# Designing a minibinder against 4-diphosphocytidyl-2-C-methyl-D-erythritol kinase

A polar surface is a difficult site because water already suits it, and a binder must compensate for each hydrogen bond it displaces. Our site, on 4-diphosphocytidyl-2-C-methyl-D-erythritol kinase from Alphaproteobacteria, mixes glycine-rich backbone, charges of both signs and scattered hydrophobic side chains. All structures and outcomes here are computed, not measured in an assay.

Target sequence: MPEKLTITAPAKVNLTLRITGRREDGYHELESLVAFAGCGDRLELAKASTTRLSVEGSDIVPTDETNLIMRALRALEAHIGKPLVTDICLHKNLPVAGGLGGGSADAAAVLNAVTRLFDLDVSDSARVGIAVDLGADVPACLAPGPCWMTGTGTDVTRLQNLPAADIVLVNPRVGLPTGPVFAALNRHDTPPARPSPPPALSDFGELCDFVTRQGNDLAAPAIEKVPEIGACLVALRDSGAACVGMSGSGASCFGLARVGDGQKIAAAYRKARKDDWCVASCLIGTRDAELAQLYQ

Starting minibinder, 76 residues: MDLKDFFKYIPVDDADEVMLYMLHEIAKQLDDPEVRKEIRELFKEAIEYYKKRPIYRAAYNRLKIYYKKYFGKDDQ

This is the structural model for those sequences.
């Protein structure tokens, strides 16, 4: 049994996002093609004599019990009925509140890593139950790989045939993107439509066509509030990305590229927008071998 | 962002990080007693709204934790 683990918490990217309606309880329904990047926050976990969370790379992410990481650990302890004394160091590599699921990915990574570190007997359904209580995005992050997300964000269908691609992720480093919430409310008088079936995408061209046609319903209102998002999308296209979009409510954006092209697109982007956050990576799958590679 | 509008927000973002960022910005203003009282009441309203709606259980639990962190000492 390892005494310590290092795990990557992959960025969750909404390649598409449509608001399909509003429920009578006020909650919006959506459909979204979700993929995960091979980059993300990094967590170092070790068995210890005192449970502790430390954070590098951010001033605003707390180290107390309000952090989803600590809540994930406490939920596992409650489920197992004993302490799981762990020293956790979070390297916050993704922009905070950037539309890339960073905190949810971190929490899911903790659920998986602590289970492995302590060789726990925790069923998949138990981990999903804990994840649902932590946040709507957390269940999708437990098995990072391409999926079709519907309903309130917790209805997840795994996709087995998403074409391989490189992805360039960018963020203009401007404040909290607050506008998209209010634009989503414009659909409140539309009854929920039946969810579309999961897409079947055979090659990179079909993937880019689907991403372009579906778009992100939150993008236009986000750009109105944070014009820098529009500048990011233009810069990604000018740098050679085959298709571009905003992830979630922003402000992070992505560009898709054929495998092998991501690094040169990122380099061109950085020349055009020197102060932006910019990372080249790839889309990752959901096979067990690929999940094992997240651990080091 | 208005807190009431935030709690109607669909969970396509990392809602915990969005809430953390908002609370970080709001905390700068909690030294003003009138602002503090107003924000505290908005939290109480949100908590009560989500209390018995199972689809919102994650948001409800999150709100209670942040309320205790920022306003727990104000409850007598």
């Amino acid at each position: 049994m390892p005494e310590k683990l290092t795990i990557t918490a992959p960025a969750k990217v909404n390649l598409t996002l449509r608001i399909t309606g509003r429920r009578e309880d006020g909650y919006h329904e959506l459909e979204s093609l979700v993929a995960f990047a091979g980059c993300g926050d990094r967590l170092e976990l070790a068995k210890a004599s005192t449970t502790r969370l430390s954070v590098e790379g951010s001033d605003i992410v707390p180290t107390d019990e309000t952090n989803l990481i600590m809540r994930a650990l406490r939920a596992l302890e409650a489920h197992i009925g004993k302490p799981l004394v762990t020293d956790i160091c979070l390297h916050k590599n993704l922009p905070v509140a950037g539309g890339l699921g960073g905190g949810s990915a971190d929490a899911a990574a903790v659920l998986n890593a602590v289970t492995r570190l302590f060789d726990l007997d925790v069923s998949d359904s138990a981990r999903v139950g804990i994840a649902v209580d932590l946040g709507a995005d957390v269940p999708a992050c437990l098995a990072p790989g391409p999926c079709w997300m519907t309903g309130t964000g917790t209805d997840v269908t795994r996709l087995q045939n998403l074409p391989a691609a490189d992805i360039v992720l960018v963020n203009p480093r401007v404040g909290l993107p607050t506008g998209p919430v209010f634009a989503a409310l414009n659909r409140h008088d539309t009854p929920p439509a039946r969810p579309s079936p999961p897409p079947a995408l055979s090659d990179f061209g079909e993937l880019c066509d689907f991403v372009t046609r579906q778009g992100n319903d939150l993008a236009a209102p986000a750009i109105e509030k944070v014009p820098e998002i529009g500048a990011c999308l233009v810069a990604l296209r000018d740098s050679g990305a085959a298709c571009v979009g905003m992830s979630g409510s922003g402000a992070s954006c992505f560009g898709l590229a054929r495998v092998g092209d991501g690094q040169k697109i990122a380099a061109a982007y950085r020349k055009a927008r020197k102060d932006d956050w910019c990372v080249a990576s790839c889309l990752i799958g959901t096979r067990d071998a690929e999940l094992a590679q997240l651990y080091q | 962002m208005d807190l009431k509008d935030f709690f109607k927000y669909i969970p396509v973002d990392d809602a915990d990080e969005v809430m953390l960022y908002m609370l970080h910005e709001i905390a700068k203003q909690l030294d003003d007693p009138e602002v503090r009282k107003e924000i505290r009441e908005l939290f109480k309203e949100a908590i009560e709204y989500y209390k018995k709606r199972p689809i919102y259980r994650a948001a409800y639990n999150r709100l209670k934790i942040y309320y205790k962190k920022y306003f727990g000492k104000d409850d007598q």

Each round makes replacements in the template, the best design so far. Target residues are labelled as such, and all others belong to the binder.

## Round 1: V12N + V18W

Loop residue V12 grazes target D137, while V18, in helix 2, rests on target L176. Once both replacements are in the sequence, predicted affinity is about unchanged, and the template stays.

N12 hydrogen-bonds to target Y27 and T152, and W18 spreads over target A97 and L176 through T178. The cost of burying polar groups, or Y21 losing target L176, may offset these gains.

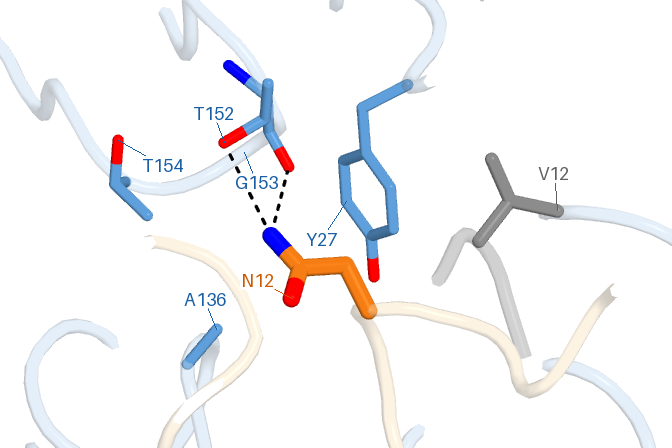
V12N near target Y27, A136 and T152, with the old binder overlaid on the new pose (old side chain gray, new orange, target blue). In every panel, a dashed line is a polar contact in that particular model; a bond that most other predictions lack is treated as absent in the text.

## Round 2: Y56R + I65S

Loop residue Y56 lies against target Y27, and I65, in helix 4, against target T66 and R71. Next to the template, this variant is predicted to bind far worse.

No reliable pose emerges. Lost packing at either position is a plausible cause.

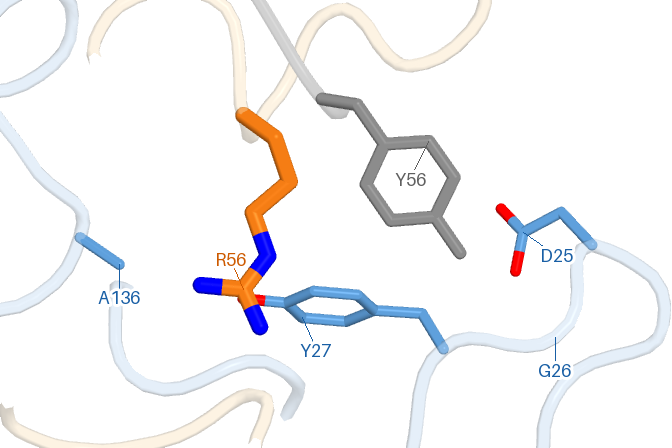
Y56R overlaid on the earlier pose, near target D25, Y27 and A136.

## Round 3: K8R + E17D

K8, in helix 1, has no steady partner. E17, in helix 2, forms a salt bridge with target K92 and hydrogen-bonds to the backbone of target A97 and G103. The prediction is essentially unaltered binding, so neither replacement is kept.

D17 loses the salt bridge but retains the backbone bonds, suggesting that these matter more.

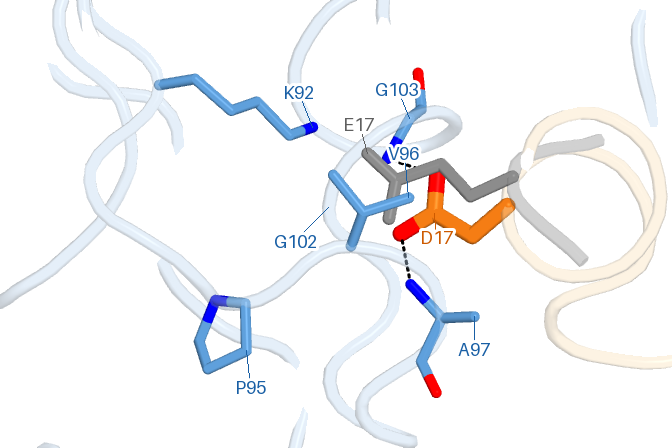
E17D beside target K92, A97 and G103.

## Round 4: Y9G + H24L + A58K

Loop residue Y9 has no stable contact. H24, in helix 2, touches target I60, and A58, in helix 4, sits against target D133 and G135. Computed affinity worsens sharply.

The variant cannot be placed with confidence. Lysine may crowd the space alanine occupies, or glycine may loosen the loop, but the effects cannot be separated.

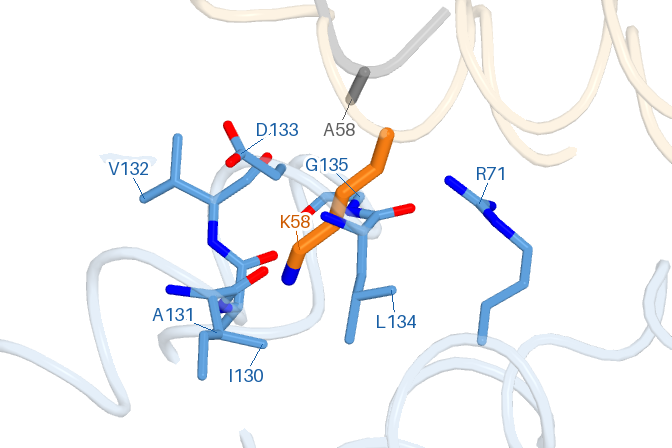
A58K overlaid on the earlier pose, near target R71, D133 and G135.

## Round 5: E17R + Y56F

E17 engages target K92 and nearby backbone, while Y56 contacts target Y27. With these replacements in place, affinity is expected to be much lower.

There is no dependable pose. Reversing the charge beside a target lysine is the likelier problem, although Y56F is not tested alone.

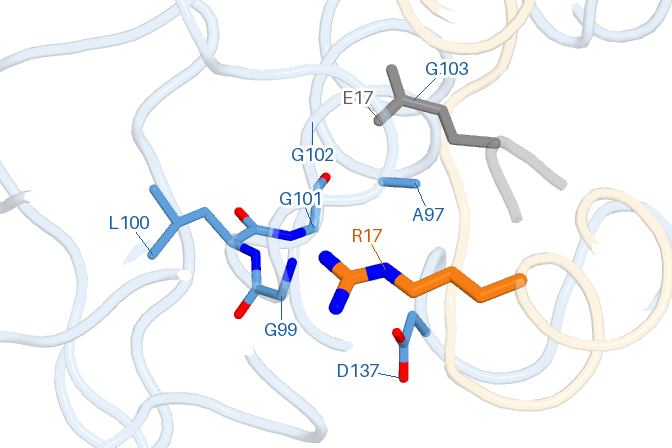
E17R overlaid on the earlier pose, near target A97, G103 and D137.

## Round 6: K8E + Y21F + H24I

K8 lacks a lasting contact. In helix 2, Y21 touches target I60 and L176, and H24 shares target I60. The variant binds worse than the template in the prediction.

Its pose is uncertain, so contacts cannot tell us whether the charge reversal or the lost polar groups are responsible.

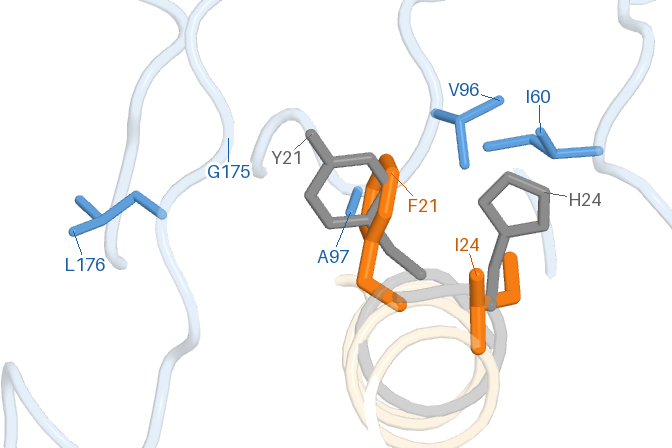
Y21F and H24I near target I60, G175 and L176.

## Round 7: D14E + M22Q + K69L

Loop residue D14 meets target G101, and M22, in helix 2, meets target L176. K69, in helix 4, pairs with target D64 and touches target T66. Modelling gives severely impaired binding.

No trustworthy pose results. Leucine cannot form the salt bridge, which may contribute, but either other replacement could also hurt.

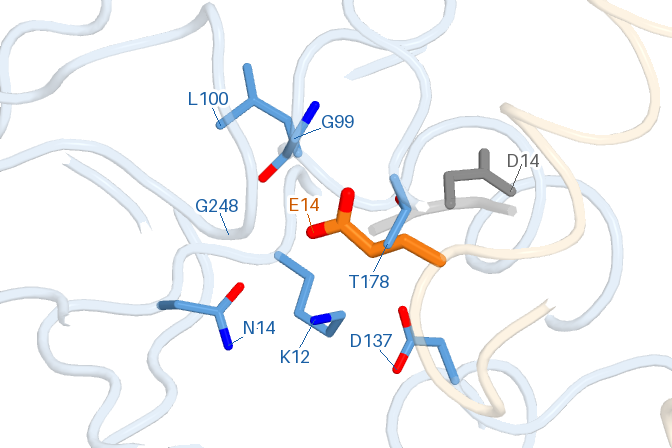
D14E near target K12, D137 and T178.

## Round 8: V18D

V18 makes a hydrophobic contact with target L176. Predicted affinity improves greatly, and this variant becomes the template.

D18 lies against target P177 and hydrogen-bonds to both the backbone and side chain of target T178. The pose shifts, bringing D5, F6 and Y9 onto target A183, P177 and G179, respectively. A short carboxylate probably satisfies donors that valine and tryptophan cannot.

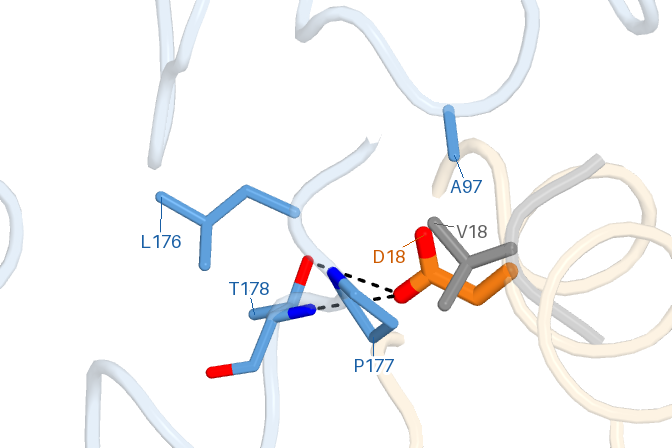
V18D beside target L176, P177 and T178.

## Round 9: Y50F

In the new template, Y50 of helix 3 leans on target Y27 and hydrogen-bonds to it. Once Y50F is made, expected affinity is about the same, and the template stays.

F50 only brushes target Y27, so the hydroxyl appears dispensable.

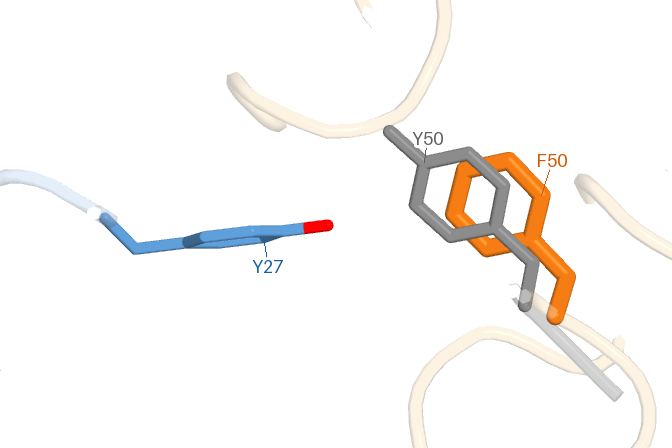
Y50F beside target Y27.

## Round 10: Y9L + D18Y

Y9 now covers target G179, F182 and A183 and hydrogen-bonds to target N186, while D18 holds target T178. Compared with the template, the variant is modelled to bind far worse.

L9 touches target F182 and L185, and Y18 touches target L176. Both positions lose their hydrogen bonds, which probably loosens the grip on this target helix.

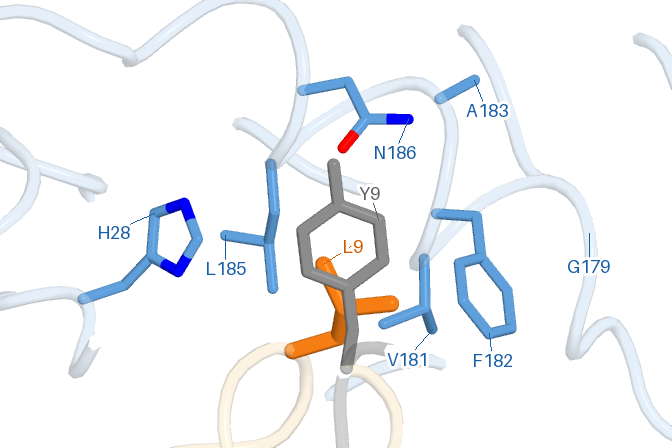
Y9L near target F182, L185 and N186.

## Round 11: I65Y

I65 sits against target T66 and R71. The computed result is strongly impaired binding.

Y65 finds no steady partner, and I55 loses target T154. The aromatic ring may be too large to settle where isoleucine does.

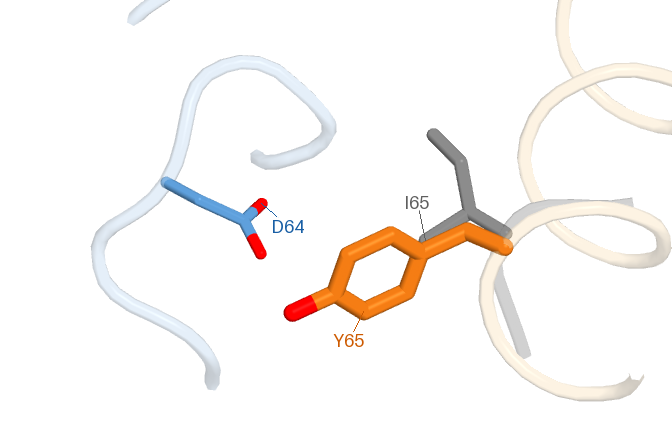
I65Y near target D64, with the old binder overlaid on the new pose.

## Round 12: D14Y

D14 lies against target G101, in the glycine-rich stretch. Predicted affinity worsens.

Y14 contacts target T178 instead, and I55 again loses target T154. A short polar side chain may fit better against this stretch of backbone.

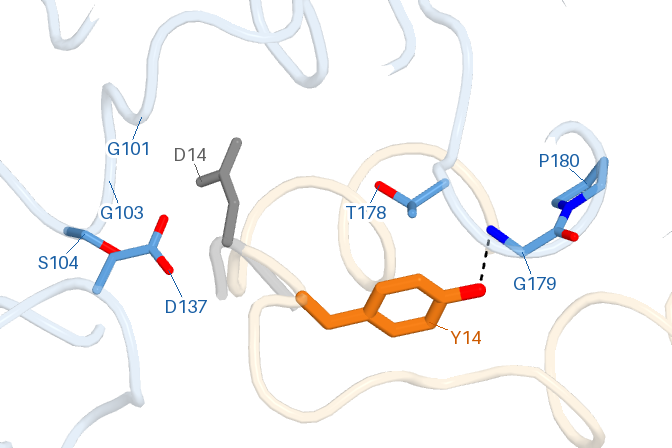
D14Y near target G101, S104 and T178.

## Round 13: Y50F + R62T

Y50 bonds to target Y27. R62, in helix 4, hydrogen-bonds to the backbone of target T66 and touches target L68. With both replacements present, predicted affinity is higher, and both enter the template.

F50 rests on target Y27, T62 skims target R71 and L134, and D16 gains a salt bridge with target R71. Since Y50F alone is neutral, R62T probably drives the gain, perhaps by removing a positive charge near target R71.

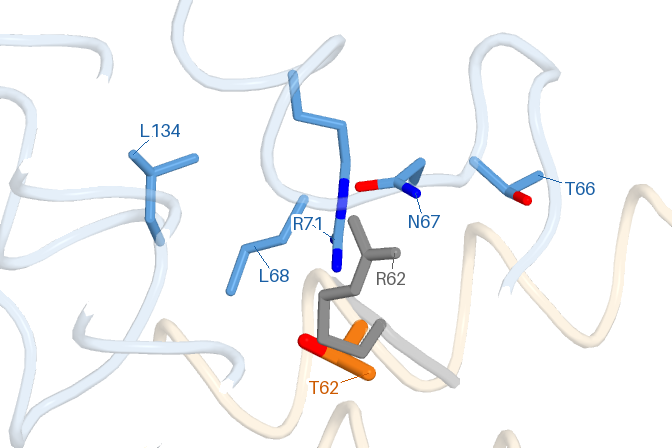
R62T near target T66, L68, R71 and L134.

## Round 14: Y9M + E17N

Y9 hydrogen-bonds to target R22 and N186, while E17 engages target K92, A97 and G103. Against the template, this variant is expected to bind far worse.

M9 touches target G179 and P180 without hydrogen bonds, and N17 makes only glancing contacts. Two polar anchors disappear together, and either loss could explain the drop.

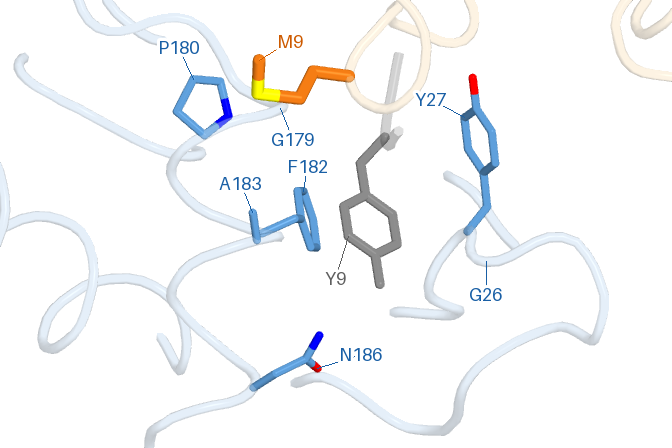
Y9M near target G179, P180 and N186.

## Round 15: D13L + D18G + H24N

Loop residue D13 pairs backbone to backbone with target D137, despite their like charges. D18 bonds to target T178, and H24 touches target I60. The prediction is impaired binding.

L13 moves to target L30, G18 loses the hydrogen bonds, and N24 keeps target I60. Losing the D18 carboxylate is a likely contributor, though it is not isolated here.

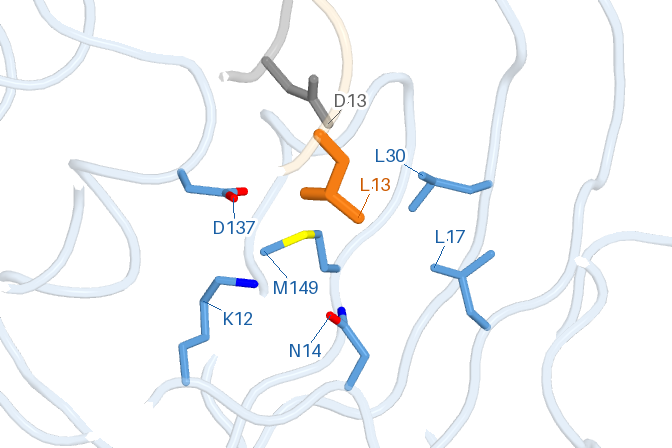
D13L near target L30 and D137, with the old binder overlaid on the new pose.

## Round 16: L20Q + I55Y + I65P

L20, in helix 2, contacts target P62, loop residue I55 grazes target R23, and I65 meets target T66 and R71. Computed affinity improves, and all three replacements are kept.

Q20 spans target V61 and P62. Y55 lies along target R23 and hydrogen-bonds to target T152 and T154, while P65 retains target T66. D16 trades its salt bridge for a bond to the backbone of target L68. The new hydrogen bonds may explain the gain, but no single replacement can be credited.

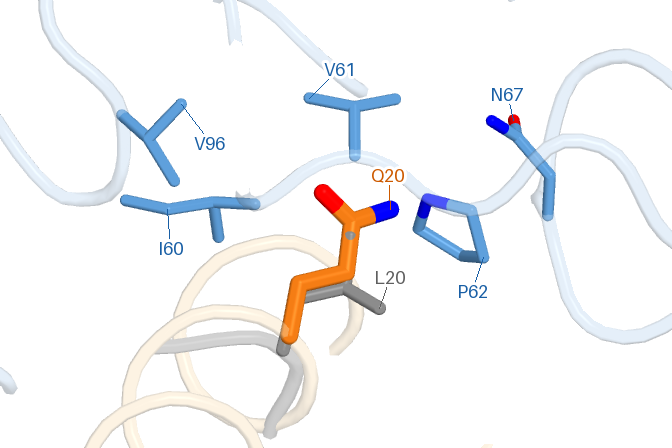
L20Q near target I60, V61 and P62.

## The best design

The round 16 variant carries V18D + L20Q + Y50F + I55Y + R62T + I65P. It is predicted to bind far better than the start, with a confidently modelled interface.

Final sequence: MDLKDFFKYIPVDDADEDMQYMLHEIAKQLDDPEVRKEIRELFKEAIEYFKKRPYYRAAYNTLKPYYKKYFGKDDQ

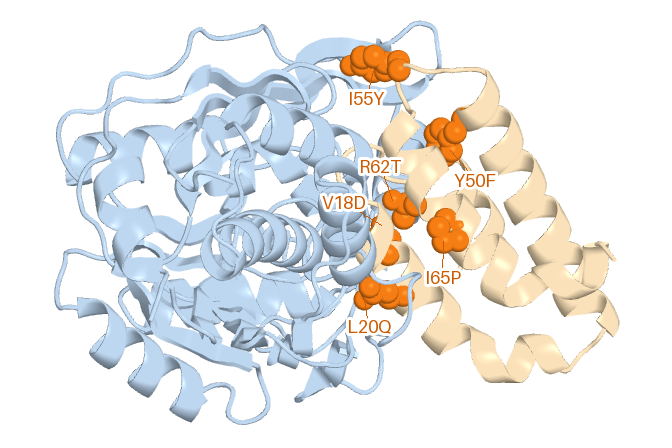
The final complex, with the target pale blue, the binder pale orange and side chains that differ from the start as orange spheres.

## What this target wants

The predictions favor carboxylates that accept hydrogen bonds from target backbone. The clearest case is aspartate at binder position 18, facing target T178. At position 17, either glutamate or aspartate reaches target A97 and G103.

With less certainty, because the evidence comes from combined replacements, they favor tyrosine at 9 against the target helix around F182, tyrosine at 55 toward target T152 and T154, and a small neutral residue at 62 near target R71. Position 50 accepts tyrosine or phenylalanine. Y56, A58 and K69 are prudent to keep, although none is tested alone.

The predictions argue against tyrosine at 14 or 65 and against giving up the acids at 17 and 18. Added bulk and extra contacts do not by themselves raise predicted affinity at this site.